Interviewer: The target is a bacterial pyridoxamine 5'-phosphate oxidase N-terminal domain-containing protein.

Target sequence: MRKRDELLHPGERTAQERFAGPDAWPEAALNQMFRERINAPIAEFLEARPFFFIASADADGNCDASFRSTEPDPEGRPQPAVRVLDERTLVFPDFSGNNLFNSLGNLLVNPRIGMLFIDFENALRVRVNGAAEVVEDPGAYSDTWPTAQRFVRVTPEQVFGNCSKRIPRLVPAEARQIKEETP

Starting minibinder: RTDSEQIVDAFVNAFIEASEPDRGLSFEAWLASVQRRLRIMFYLFFSESQRPILEEMLRQADARL

The two are predicted to dock like this:
Amino acid sequence: MRKRDELLHPGERTAQERFAGPDAWPEAALNQMFRERINAPIAEFLEARPFFFIASADADGNCDASFRSTEPDPEGRPQPAVRVLDERTLVFPDFSGNNLFNSLGNLLVNPRIGMLFIDFENALRVRVNGAAEVVEDPGAYSDTWPTAQRFVRVTPEQVFGNCSKRIPRLVPAEARQIKEETP
Amino acid sequence: RTDSEQIVDAFVNAFIEASEPDRGLSFEAWLASVQRRLRIMFYLFFSESQRPILEEMLRQADARL
């Protein structure tokens, strides 16, 4: 069983002491909740997301937050937003964009990534934090993403989930309630 | 109480506390929604050996209705 100081960095420990006090999570529960690997159920959850969010920072800690999604392949078929290759590896594509490269530029100089996957229908989220590598060869995962220009390969270090009472419920545009206009 | 029972109990209580009643749902519908989401989180993050503890807690909650 990992010790609290192996699971939490000094800032997290300080925050729990100051703001939670006796309500701080016990070490055994932290061990249960903070996984280092992606199991099959979590892989299924992650791969079912049509989009997700990432966080990165440059070497000085200047942050970027980015929306990540996917596009159809040349035949118009869906490409996944993310793939889990094994318990220690997930990959997501980088497609042509505005050529600013805010997030990927950060990863080139500071290979640390935070990822947030939200299930809006069930008000659940899963986070994946870890190391990231920019994979520059567009052929590396072209079986999955024939249109991607490059990829990001993530080695998870923390995988954990939360419920959130503040996640808005979202529906597809076709399903939203139409305002009544009857005379 | 075993360590597994303490961990499951702590997680379930924290999950319920974080779950607010949804607008427009009866208590029964809200409870079913909470239980469904709780089962999903258990499937993702807990071992199969811990699932009977959760299911007994949920069975007891259903029996009280």

Designer: Every structure and binding outcome here comes from computation, with nothing measured.

Interviewer: The first variant puts serine in place of the binder's Ala10 and methionine in place of its Phe45. What do those residues touch?

Designer: Ala10 grazes target Trp25. Binder Phe45 rests against the target's Arg35, Ile42, Val126 and Val159 through Gly161, and its backbone hydrogen-bonds to Gln32. The variant is expected to be a weaker binder, so the starting design remains the template we build on. No reliable pose emerges, but methionine may fill that largely hydrophobic pocket less well than a ring.

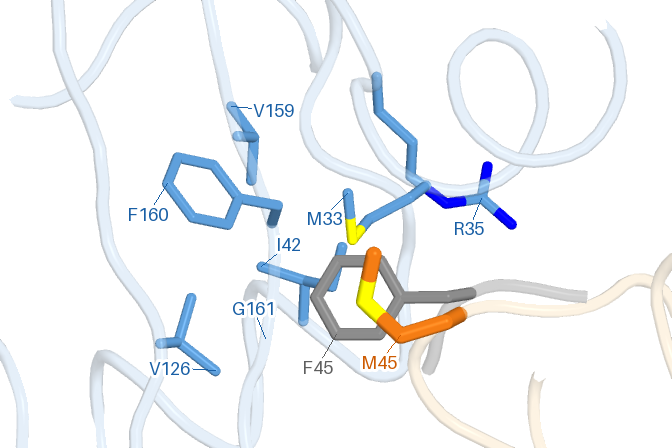
Methionine in place of binder Phe45, with the old side chain gray, the new one orange, and target residues including Ile42, Val126 and Phe160 blue. The close-ups each come from a single predicted structure, whose polar contacts are dashed; only those that persist from model to model count as bonds in the text.

Interviewer: What about histidine in place of Met41 and leucine in place of Phe46?

Designer: Met41 lies against target Leu124, Gly161 and Asn162, and Phe46 against target Gln32. The pair is predicted to impair binding. Poorer packing at either site could be responsible, though the new pose is uncertain.

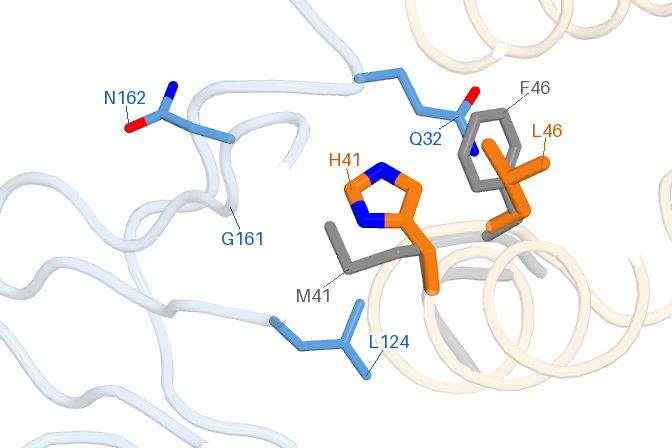
Histidine in place of Met41 and leucine in place of Phe46, near target Gln32, Leu124, Gly161 and Asn162.

Interviewer: And lysine in place of Arg36, with glutamine in place of Leu44?

Designer: Arg36 hydrogen-bonds to target Asn122. Leu44 covers the target's Pro41, Ile42 and Phe45, with a backbone hydrogen bond to Asn39. This variant is predicted to destabilize the complex severely. Its contacts are unclear, but burying a polar amide on that hydrophobic patch is plausibly costly.

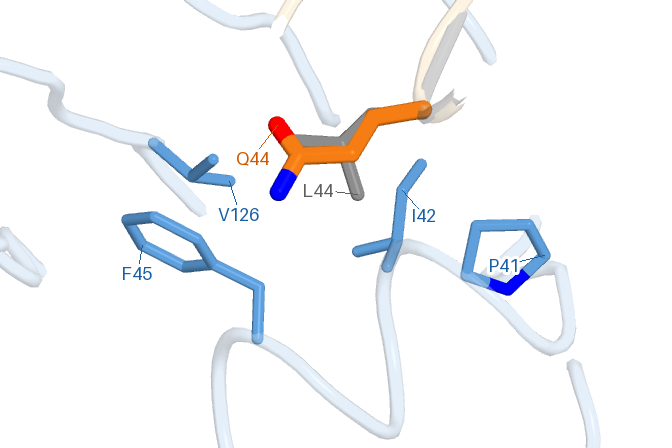
Glutamine in place of Leu44, beside target Pro41, Ile42, Phe45 and Val126.

Interviewer: Next come glutamine in place of Ile7, glycine in place of Ala18 and methionine in place of Arg36.

Designer: On the target, Ile7 meets Ala28 and Gln32, Ala18 brushes Cys163 and Lys165, and Arg36 bonds to Asn122. The result is expected to be a weaker binder. Without a dependable pose, lost packing, a lost hydrogen bond and a helix loosened by glycine are all candidates.

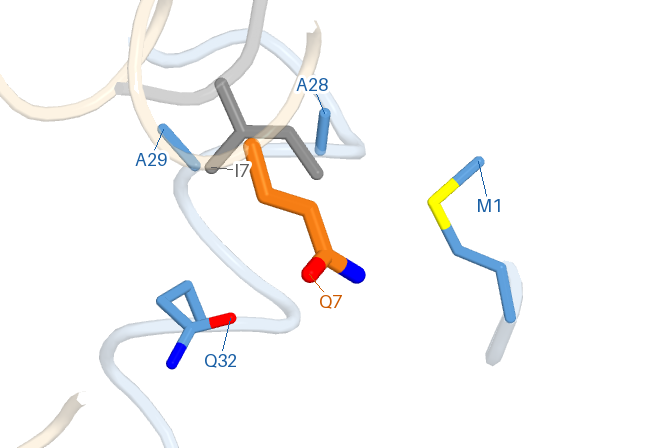
Glutamine in place of Ile7, near target Ala28, Ala29 and Gln32.

Interviewer: How do aspartate in place of Glu20 and valine in place of Leu44 fare?

Designer: Glu20 forms a salt bridge with target Lys165, and Leu44 sits on the patch around target Ile42. These substitutions are predicted to impair binding. The shorter side chains may fall short of their partners, though no trustworthy pose confirms it.

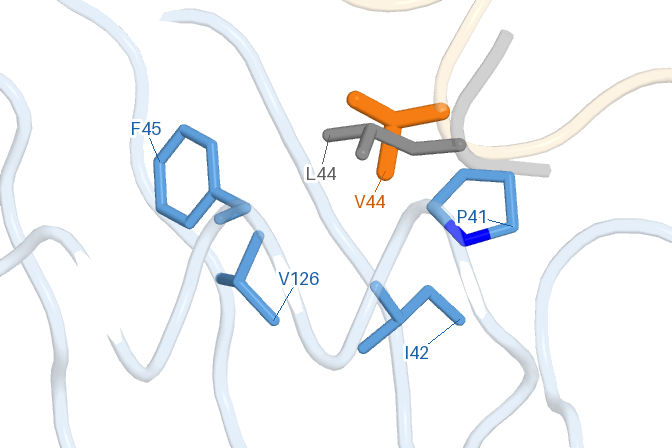
Valine in place of Leu44, beside target Pro41, Ile42, Phe45 and Val126.

Interviewer: What happens with glutamine in place of both Ala18 and Met41?

Designer: Ala18 lightly touches target Cys163 and Lys165, while Met41 leans on target Leu124, Gly161 and Asn162. The change is predicted to destabilize the complex. The geometry is unresolved, but glutamine may be too polar to substitute for methionine there.

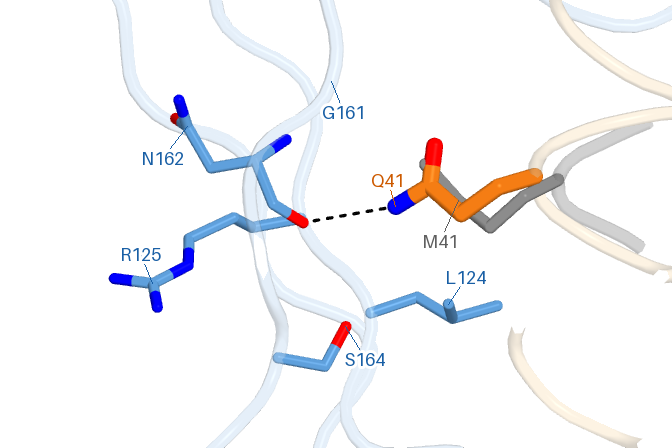
Glutamine in place of Met41, near target Leu124, Gly161 and Asn162.

Interviewer: Take leucine in place of Ala10, glutamine in place of Asp22 and isoleucine in place of binder Phe45.

Designer: Ala10 skims target Trp25, Asp22 pairs with target Arg169, and Phe45 occupies the pocket by target Phe160. This is expected to be a weaker binder, with no convincing pose. Removing the charge or the ring could explain it.

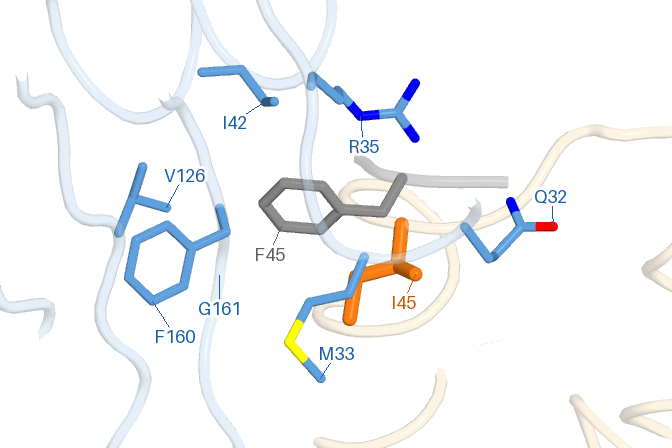
Isoleucine in place of binder Phe45, among target Ile42, Val126, Phe160 and Gly161.

Interviewer: What about arginine in place of Tyr43 and methionine in place of Leu44?

Designer: Both old residues touch target Pro41, and Leu44 also meets the target's Ile42 and Phe45. The pair is predicted to improve binding, and this variant becomes the template. Those contacts persist, while Arg43 adds a salt bridge to target Glu44 and Met44 reaches target Val126. Either gain might outweigh the loss of binder Asp22's bridge to target Arg169.

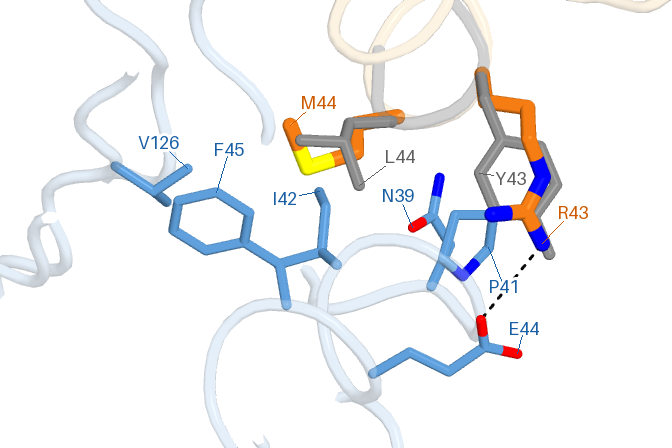
Arginine in place of Tyr43 and methionine in place of Leu44, with target Pro41, Ile42, Glu44 and Val126.

Interviewer: On that template, what do aspartate in place of Phe15 and leucine in place of Met44 do?

Designer: Phe15 lies on target Leu124 and Cys163, and Met44 spans the patch from target Pro41 to Val126. Together the substitutions are predicted to destabilize the complex. Asp15 only grazes Cys163, and Leu44 loses Val126. A small, charged side chain probably suits the nonpolar surface at Leu124 poorly.

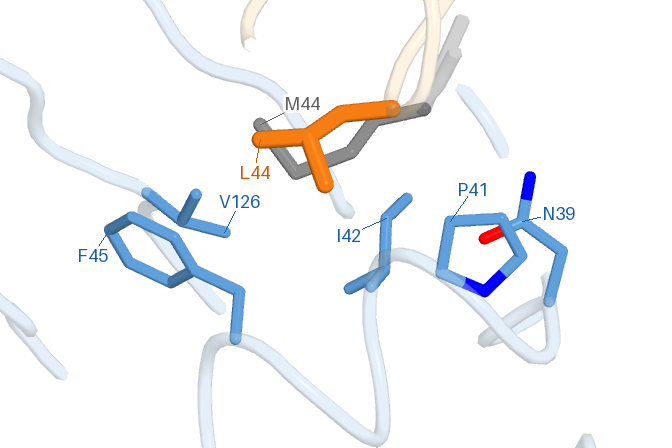
Leucine in place of Met44, beside target Pro41, Ile42, Phe45 and Val126.

Interviewer: Suppose leucine in place of Met44 comes with histidine in place of Ala10.

Designer: In the template, Ala10 touches target Pro26, and Met44 covers the same patch. Predicted binding is essentially unchanged, so the template stays. Leu44 again loses target Val126, while His10 adds target Trp25 and Ala29. Either the effects cancel or methionine offers little over leucine.

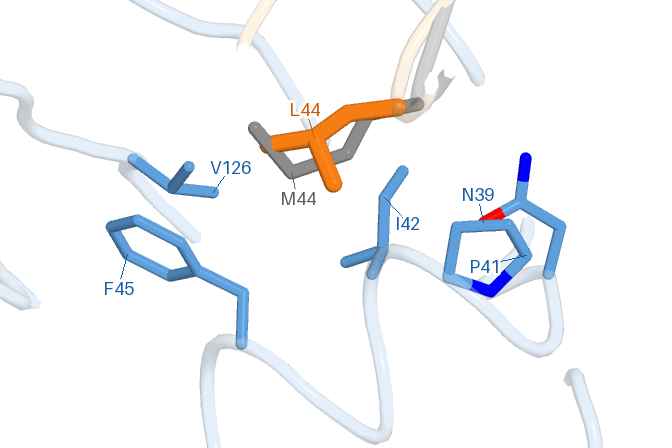
Leucine in place of Met44, with target Asn39, Pro41, Ile42, Phe45 and Val126.

Interviewer: And methionine in place of Arg37, with histidine in place of Arg43?

Designer: Arg37 rests on target Asn122, while Arg43 touches target Pro41 and pairs with target Glu44. The variant is expected to be a weaker binder. Met37 adds contacts with target Ala123 and Leu124, but His43 loses the salt bridge, which suggests that charge pair is useful.

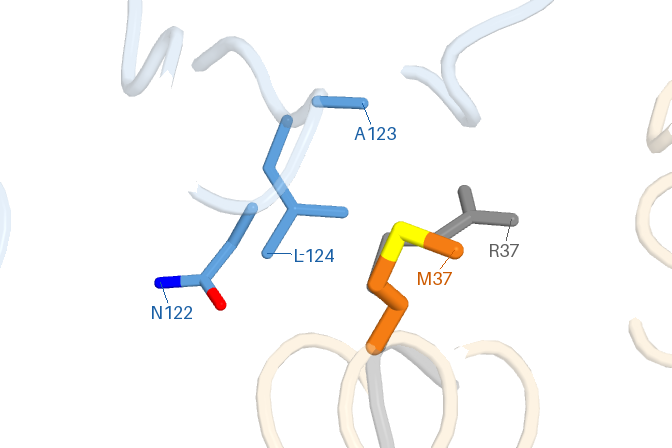
Methionine in place of Arg37, near target Asn122, Ala123 and Leu124.

Interviewer: What follows from glutamate in place of Asp22, leucine in place of Met41 and histidine in place of binder Phe45?

Designer: Asp22 has no steady partner here. Met41 meets target Leu124, Gly161 and Asn162, and Phe45 fills its pocket. The combination is predicted to impair binding. Glu22 stays unengaged, and Leu41 adds target Cys163. His45 hydrogen-bonds to the target backbone at Met33 and Gly161 but leaves Arg35 and Ile42, so polar bonds may not repay the lost packing.

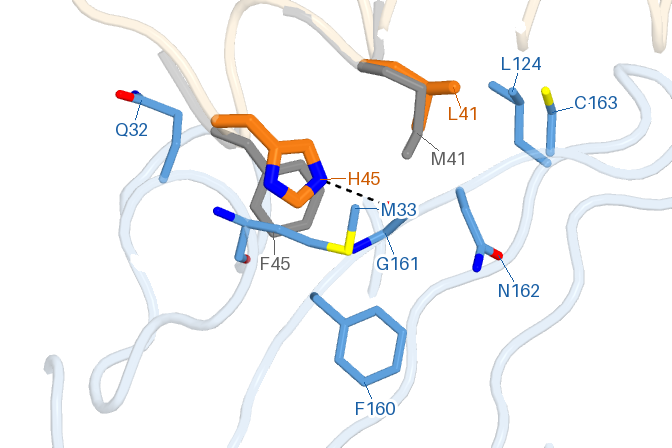
Histidine in place of binder Phe45 and leucine in place of Met41, with target Met33, Leu124, Gly161 and Cys163.

Interviewer: How about leucine in place of Ala14 and methionine in place of Phe15?

Designer: Ala14 touches target Trp25, and Phe15 touches target Leu124 and Cys163. This variant is expected to bind about as well as the template, which is retained. Leu14 has no lasting contact, and Met15 keeps only Cys163. New packing of binder Phe45 and Phe46 against target Met33 may compensate.

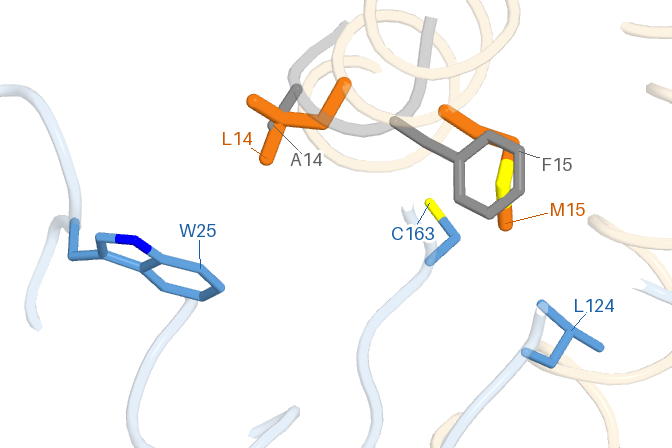
Leucine in place of Ala14 and methionine in place of Phe15, near target Trp25, Leu124 and Cys163.

Interviewer: Then there is methionine in place of Ala14, with tyrosine in place of Met41.

Designer: Ala14 sits against target Trp25, and Met41 against target Leu124, Gly161 and Asn162. The pair is predicted to stabilize the complex, and both join the template. Met14 keeps Trp25. Tyr41 gives up Leu124 and Asn162 but lies against Gly161 and hydrogen-bonds to its backbone. That bond may help, as may binder Phe11's new contacts with target Ala29 and Gln32.

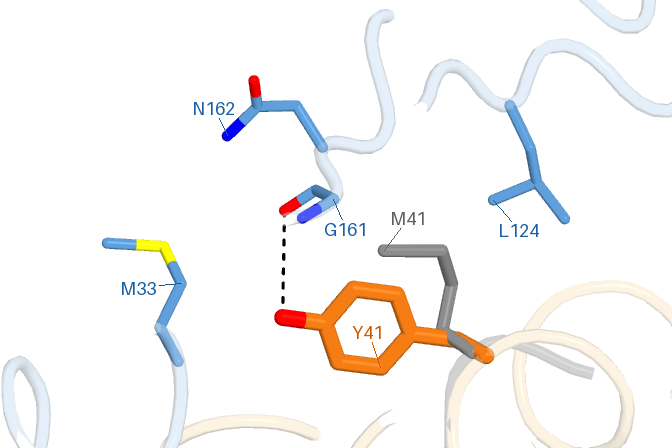
Tyrosine in place of Met41, with target Met33, Leu124, Gly161 and Asn162.

Interviewer: What of glutamate in place of Gln6, aspartate in place of Glu17 and glutamate in place of Asp62?

Designer: Glu17 brushes target Lys165, and the other two have no consistent contact. The variant is expected to be a stronger binder and becomes the template. Glu6 now meets target Pro26, Asp17 still brushes Lys165, and Glu62 remains unengaged. The binder's first helix also gains contacts with target Trp25 and Ala28, so it may sit better, but no single substitution can be credited.

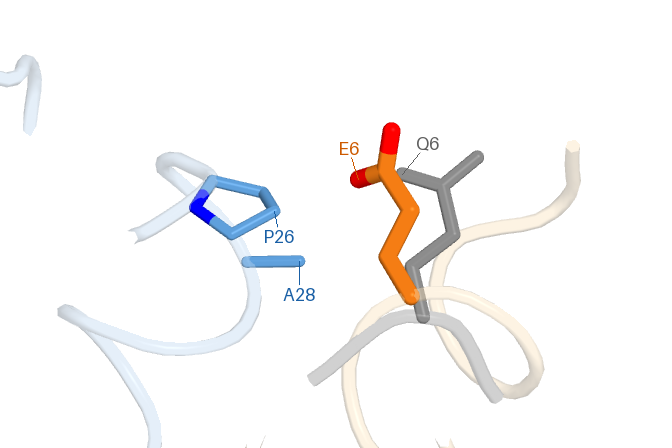
Glutamate in place of Gln6, near target Pro26 and Ala28, with the old binder laid onto the new pose.

Interviewer: And methionine in place of Ile7, with tryptophan in place of Phe15?

Designer: Ile7 contacts target Ala28 and Gln32, and Phe15 contacts target Leu124 and Cys163. These substitutions are predicted to impair binding greatly. Met7 keeps both partners, but Trp15 loses Cys163, and binder Asp3, Glu6 and Ala10 lose their packing. The larger side chains may be displacing the first helix.

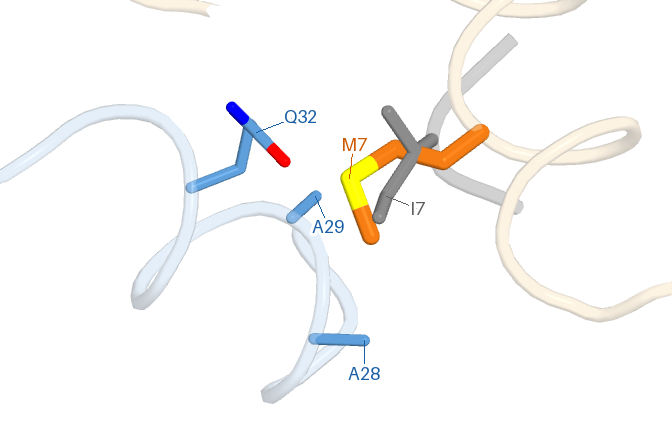
Methionine in place of Ile7, beside target Ala28, Ala29 and Gln32.

Interviewer: What do histidine in place of Phe27 and glutamate in place of Ser47 bring?

Designer: Neither old residue steadily touches the target. The change is predicted to stabilize the complex, and both substitutions enter the template. His27 makes no steady contact, while Glu47, in a loop, forms a salt bridge with target Arg35. Binder Asp17 also pairs with target Lys165. Better charge matching is a likely reason, even though binder Arg37 now lies near the similarly charged target Arg169.

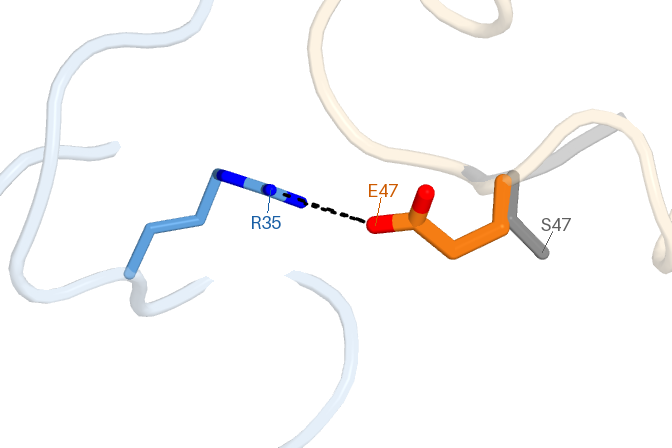
Glutamate in place of Ser47, with target Arg35.

Interviewer: How about isoleucine in place of Met14, leucine in place of Pro21 and leucine in place of binder Phe45?

Designer: Met14 now touches target Trp25, Asn162 and Cys163, Pro21 touches target Lys165, and Phe45 sits in its pocket. This is expected to be a much weaker binder. Ile14 retains only Trp25, Leu21 keeps Lys165, and Leu45 contacts just target Gln32. The vacated pocket is a likely cause, perhaps compounded by the losses at position 14.

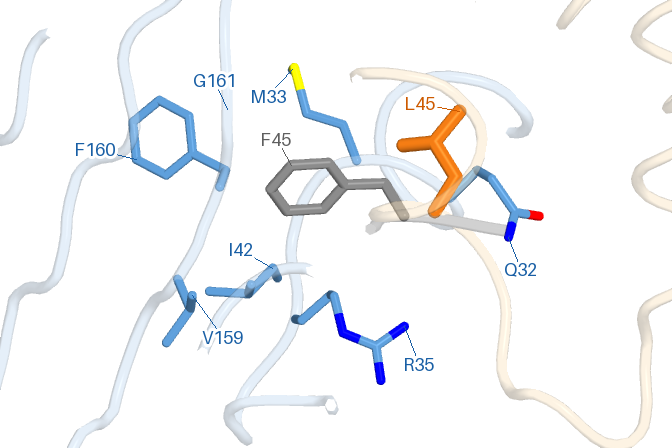
Leucine in place of binder Phe45, with target Gln32, Arg35, Ile42 and Phe160.

Interviewer: Which design comes out best overall?

Designer: The current template, which carries Glu6, Met14, Asp17, His27, Tyr41, Arg43, Met44, Glu47 and Glu62. It is expected to be a far stronger binder than the starting design, and its interface is modelled with confidence.

Final sequence: RTDSEEIVDAFVNMFIDASEPDRGLSHEAWLASVQRRLRIYFRMFFEESQRPILEEMLRQAEARL

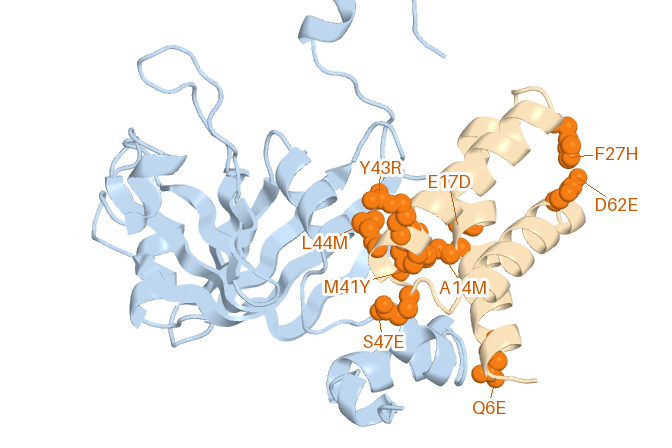
The whole final complex, with the target pale blue, the binder pale orange and side chains that differ from the start as orange spheres.

Interviewer: What does this target want from a binder?

Designer: The predictions favor a hydrophobic center bordered by matched charges, though substitutions always come in groups, so individual preferences are inferences. At the center, they favor phenylalanine at binder position 45, in the pocket by target Ile42, Val126 and Phe160, and methionine or leucine at 44. Tyrosine at 41 offers both packing and a hydrogen bond at target Gly161. Along the binder's first helix, Ile7, Phe11, Met14 and Phe15 supply nonpolar contacts, with methionine apparently tolerated at 15.

Around that center, they favor arginine at binder position 43 for target Glu44, glutamate at 47 for target Arg35, and acidic residues at 17 and 20 for target Lys165. Binder Asp22 also pairs with target Arg169 again in the final model.

They disfavor variants that replace binder Phe45, put a short or polar side chain at 44, remove the charge at 43, or bring aspartate or tryptophan to 15.